Biochemist: The target is the thiamine biosynthesis protein ThiS from Methanobrevibacter: MTFTLIFKDISEERDIPKENYTIKDLLNDLELSSQTIVPKQNGELVIEESEIHDDDEIRLIQIIYGG

The starting minibinder is: SNLPEKLSYQDQVDVVLYQVRKTGRFALRKAQREGLSVRRMIRIFHRGIRRLRRNLMRFFKQFVSEKTLRELRRIFRAEARKTLRAAVRAYLAQ

Structural biologist: Every structure and outcome here is computed rather than measured.

Biochemist: What does A78K do? The binder's Ala78, in helix 3, has no lasting contact with the target.

Structural biologist: The variant is a comparable predicted binder, so the starting design stays. Lysine makes no steady contact either, which probably explains it.

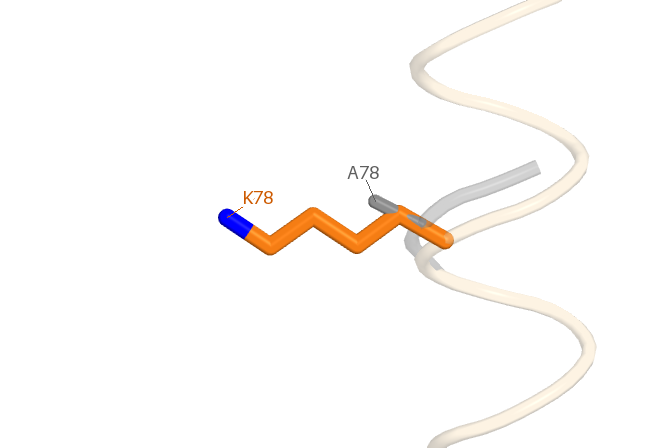
A78K has no target residue nearby to draw; close-ups show old side chains in gray, new ones in orange and target residues in blue. These views use one predicted model apiece and draw its polar contacts as dashes; the discussion ignores those that don't recur across predictions.

Biochemist: What about L7Y, Y18L and F59K? The binder's loop residue Leu7 touches target Ile61. Its Tyr18, in helix 1, covers target Val38, Pro39 and Leu45, and its Phe59, in helix 2, meets target Ile63 and Ile64.

Structural biologist: That is a far poorer predicted binder, with no reliable placement on the target. Stripping aromatic rings from both hydrophobic patches may be responsible, though the mutations can't be separated.

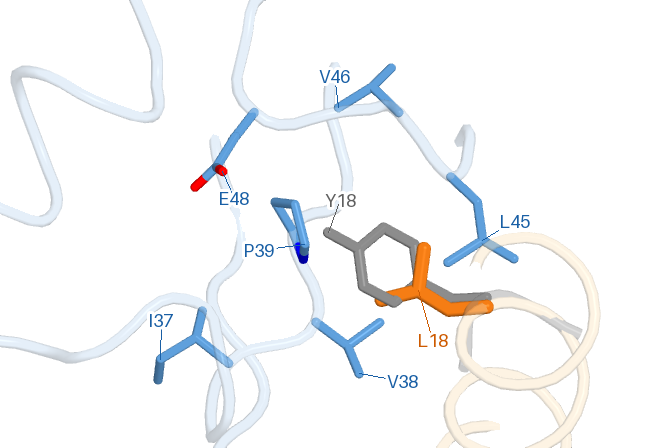
Y18L beside target Val38, Pro39 and Leu45.

Biochemist: And D11W, D14F and R25V in helix 1? Binder Asp11 forms salt bridges with target Lys40 and Arg59 and touches Ile61. Binder Asp14 pairs with target Lys40 and touches Leu45, while binder Arg25 grazes target Ile47.

Structural biologist: Together they give a much poorer predicted binder whose position is uncertain. Plausibly, bulky aromatics can't replace acids facing positive charges.

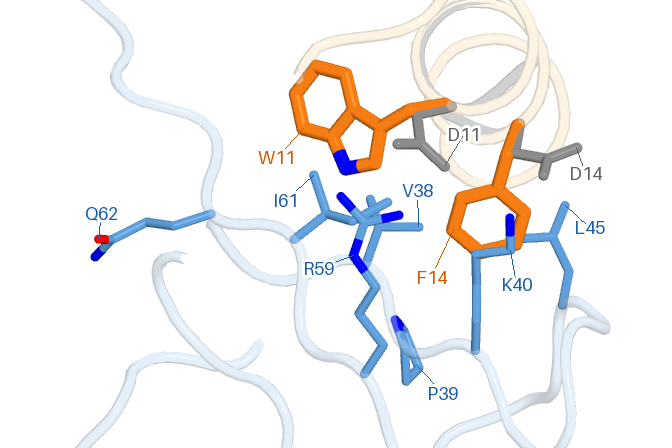
D11W and D14F, overlaid on the earlier pose, near target Lys40 and Arg59.

Biochemist: How about D11Y, V15W and Q62H? Besides those Asp11 bridges, this involves binder Val15, which rests against target Val38 and Ile63, and binder Gln62, which skims target Gly67.

Structural biologist: It is a far poorer predicted binder, without a dependable binding geometry. Lost charge pairing and crowding by tryptophan are both possible causes.

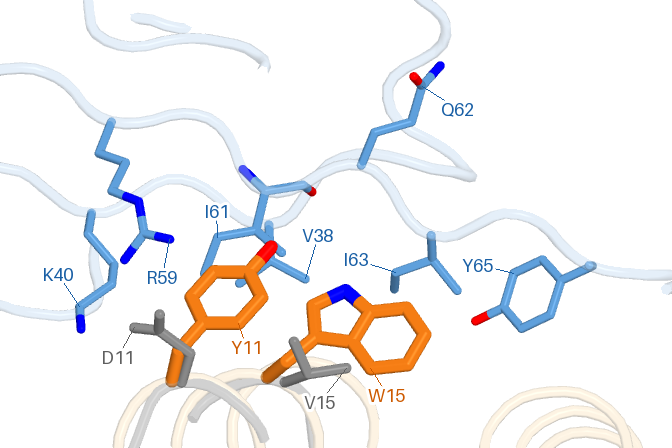
V15W and D11Y, overlaid on the earlier pose, near target Val38, Arg59 and Ile63.

Biochemist: What happens with N55F? Binder Asn55, in helix 2, lies against target Tyr65.

Structural biologist: As a predicted binder it is about equal, and the mutation isn't kept. Phenylalanine reaches target Ile63 as well as Tyr65, so added contact needn't bring a gain.

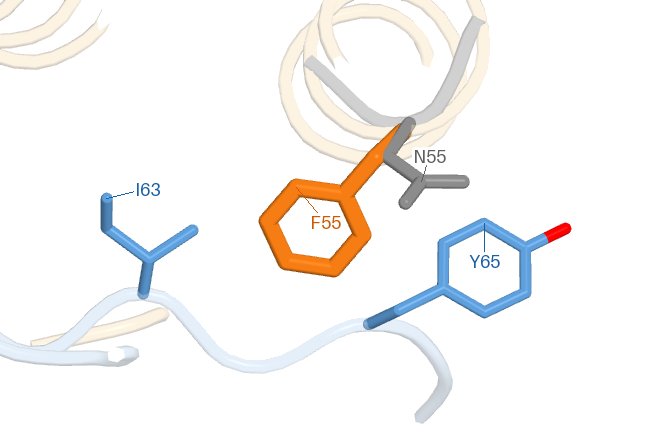
N55F with target Ile63 and Tyr65.

Biochemist: And R21V, L56K and F59E? Binder Arg21 brushes target Leu45. In helix 2, binder Leu56 touches target Ile63 and Tyr65, and binder Phe59 touches target Ile63 and Ile64.

Structural biologist: The result is a poorer predicted binder. The new valine sits against target Leu45, but neither new charged residue holds a contact. The binder shifts, gaining salt bridges to target Glu44 and Glu49, while its Asp11 leaves target Lys40 and its Val15 leaves target Val38. Charges probably suit the isoleucine patch badly.

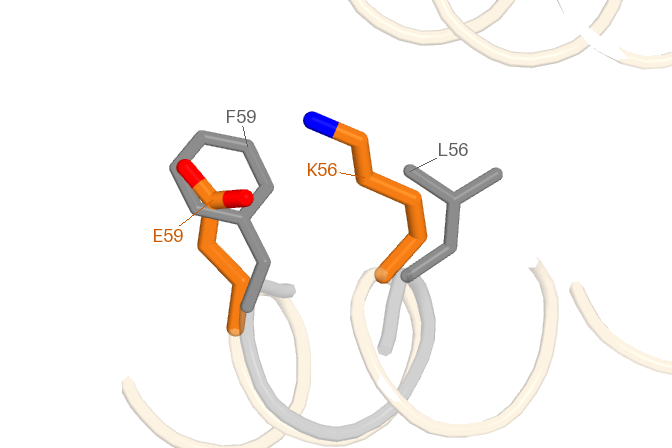
F59E and L56K, with the old binder overlaid on the new pose and no target residue close enough to draw.

Biochemist: What does F59Y do to that ring against target Ile63 and Ile64?

Structural biologist: It makes a better predicted binder and becomes the best design so far. Tyrosine keeps both contacts and adds target Tyr65, although binder Asp11 loses target Lys40 and binder Gln19 loses target Val38. Broader aromatic coverage of this target loop likely helps.

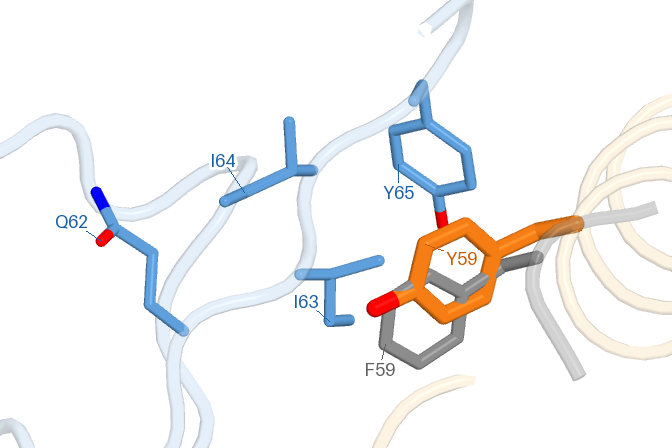
F59Y with target Ile63, Ile64 and Tyr65.

Biochemist: With F59Y carried forward, what about A78K? That alanine still lacks a stable target contact.

Structural biologist: Predicted binding is essentially unchanged, presumably because lysine doesn't engage the target either. Alanine stays.

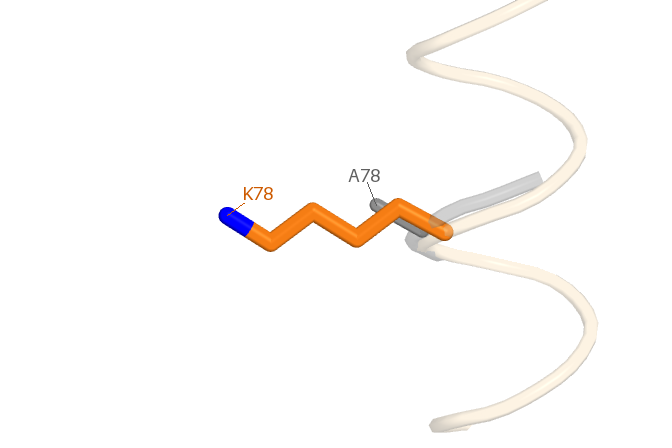
A78K, with no target residue within drawing range.

Biochemist: And I42R? Binder Ile42, in helix 2, has no persistent partner on the target.

Structural biologist: This is a similar predicted binder, and it isn't adopted. Arginine finds no partner either, suggesting the position lies outside the interface.

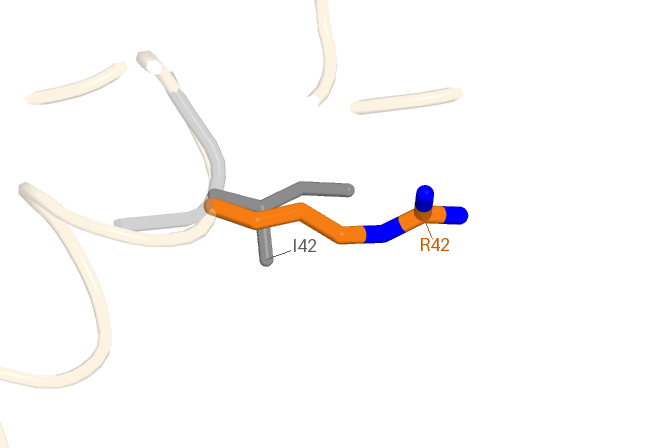
I42R, with no target residue near enough to show.

Biochemist: What of D11G, L17Q and L56D? Binder Asp11 now contacts target Arg59 and Ile61, binder Leu17 meets target Leu45, and binder Leu56 meets target Tyr65.

Structural biologist: They produce a far poorer predicted binder. Glycine only grazes target Ile61, glutamine hardly reaches target Leu45, and aspartate holds no contact. Losing a salt bridge and hydrophobic packing together probably accounts for it.

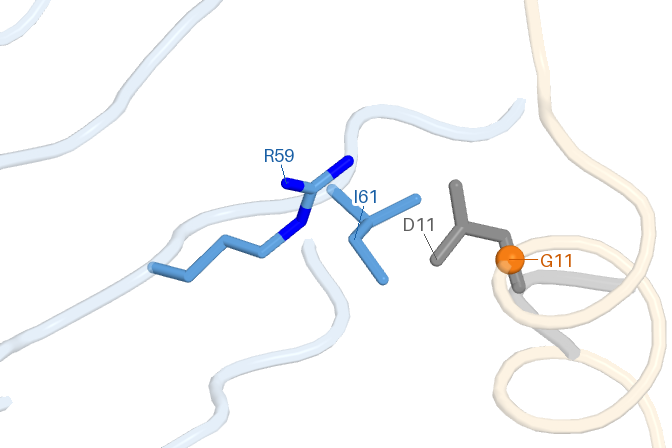
D11G beside target Arg59 and Ile61.

Biochemist: How does Y18R fare? That tyrosine lies across target Val38, Pro39 and Leu45.

Structural biologist: This mutation alone gives a much poorer predicted binder, which can't be placed reliably. A flexible, charged side chain seems a poor substitute for a broad ring on this nonpolar surface.

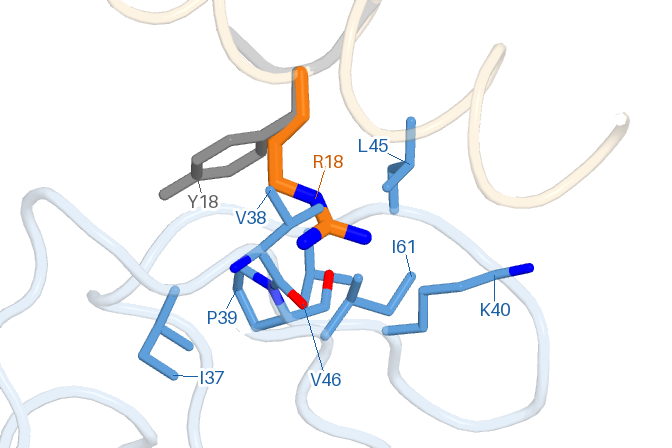
Y18R, overlaid on the earlier pose, near target Val38, Pro39 and Leu45.

Biochemist: And Q10E? Binder Gln10, in helix 1, makes no consistent target contact.

Structural biologist: It is neither a better nor a poorer predicted binder, so the best design so far stands. Glutamate forms a salt bridge with target Lys40, perhaps adding little because binder Asp14 already pairs there.

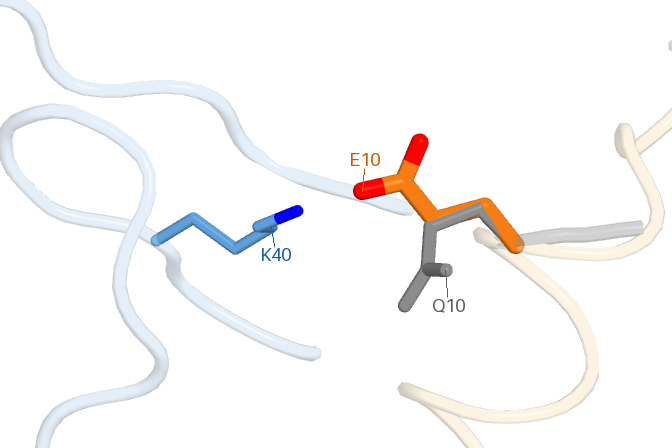
Q10E with target Lys40.

Biochemist: What about L7I, D11L and V15L? Binder Leu7 now just brushes target Ile61, binder Asp11 contacts target Arg59 and Ile61, and binder Val15 meets target Val38 and Ile63.

Structural biologist: A far poorer predicted binder results, with no trustworthy pose. Removing the acid may matter, as may enlarging the valine, but neither is isolated.

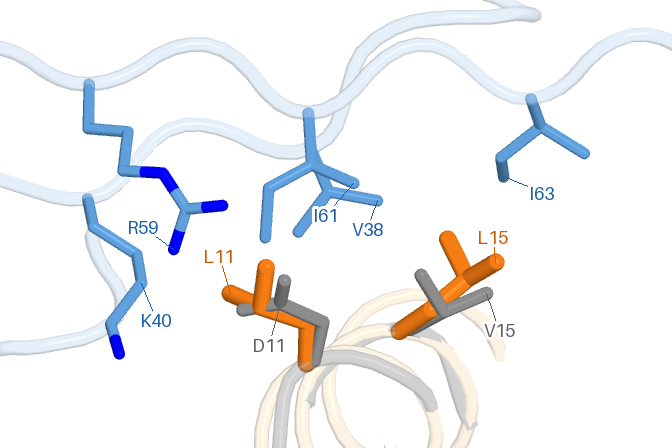
D11L and V15L, overlaid on the earlier pose, near target Val38, Arg59 and Ile63.

Biochemist: And E5Y, Y18E and N55W? The binder's loop residue Glu5 skims target Gln62, its Tyr18 covers target Val38, Pro39 and Leu45, and its Asn55 touches target Tyr65.

Structural biologist: That combination is a much poorer predicted binder. The new tyrosine touches target Lys8 and hydrogen-bonds to target Gln62's backbone, and tryptophan adds target Ile63. However, binder Glu18 misses target Pro39, binder Leu56 loses target Tyr65, and binder Tyr59 loses target Ile63. I suspect the charge on a hydrophobic patch, though disturbed helix 2 contacts could contribute.

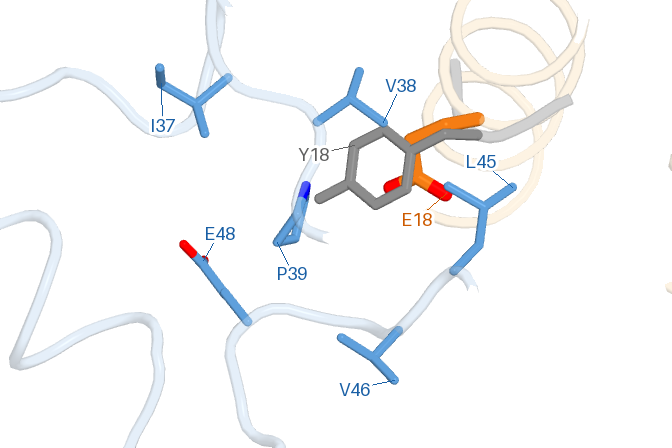
Y18E beside target Val38, Pro39 and Leu45.

Biochemist: What does E5R do, given that glutamate's glancing contact with target Gln62?

Structural biologist: It leaves an equivalent predicted binder and isn't retained. Arginine makes no steady contact, so the charge here seems to matter little.

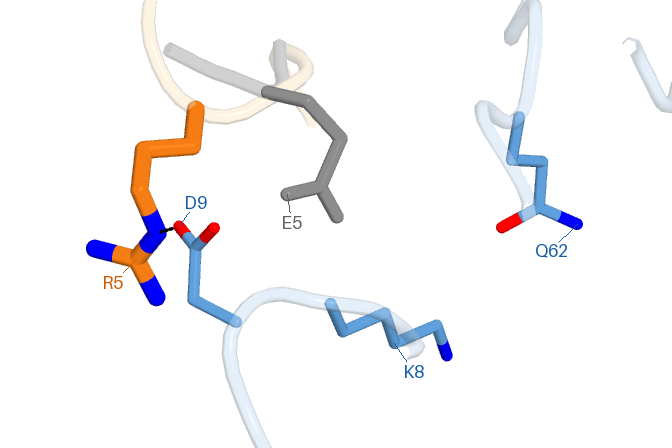
E5R near target Lys8, Asp9 and Gln62.

Biochemist: How about Q10E, Q19F and A93S? Binder Gln19, in helix 1, touches target Ile63, while binder Gln10 and Ala93 have no lasting target contacts.

Structural biologist: This variant is a better predicted binder, and all three mutations are kept. Phenylalanine lies against target Gln35, Thr36 and Val38, glutamate only grazes target Lys40, and serine stays unengaged. Since Q10E alone is neutral, the ring's packing is the likeliest reason, though no variant isolates it.

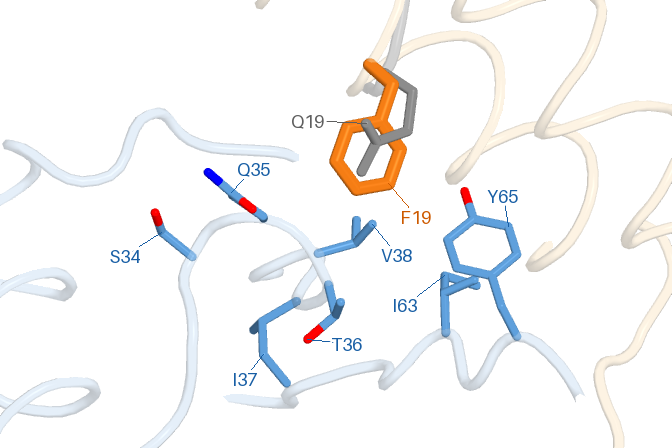
Q19F with target Gln35, Thr36 and Val38.

Biochemist: Which design is best overall?

Structural biologist: The one carrying Q10E, Q19F, F59Y and A93S, a far better predicted binder than the start, with a confidently modelled interface: SNLPEKLSYEDQVDVVLYFVRKTGRFALRKAQREGLSVRRMIRIFHRGIRRLRRNLMRYFKQFVSEKTLRELRRIFRAEARKTLRAAVRAYLSQ

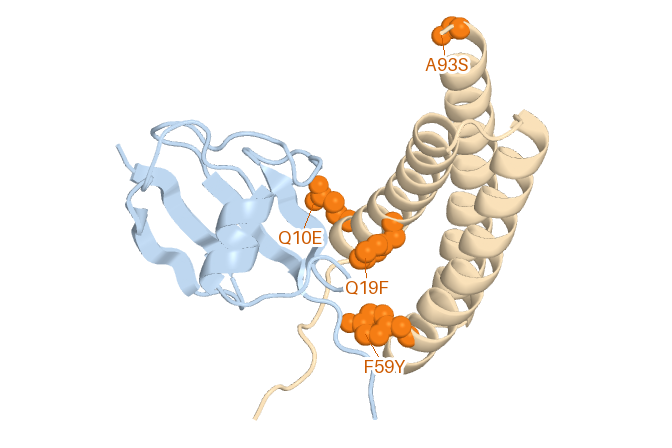
The final complex, with the target pale blue, the binder pale orange and the changed side chains as orange spheres.

Biochemist: So what does this target want from a binder?

Structural biologist: The predictions favor a hydrophobic center bordered by complementary charges. On binder helix 1, that means aromatic Tyr18 over target Val38, Pro39 and Leu45, compact Val15 against target Val38 and Ile63, and probably a ring at position 19. On helix 2, they favor Tyr59 along target Ile63, Ile64 and Tyr65, while position 55 accepts asparagine or phenylalanine.

Around that center, the binder's acidic Asp11 and Asp14 pair with target Arg59 and Lys40. Its basic Lys22 and Arg29 pair with target Glu48 and Glu49, though no variant probes those two.

The clearest thing to avoid is a charge in place of binder Tyr18. Combined mutations also argue against charges at binder positions 56 and 59, removing the acids at 11 and 14, or enlarging position 15. Mutations away from the interface, at 42 and 78, offer no predicted gain.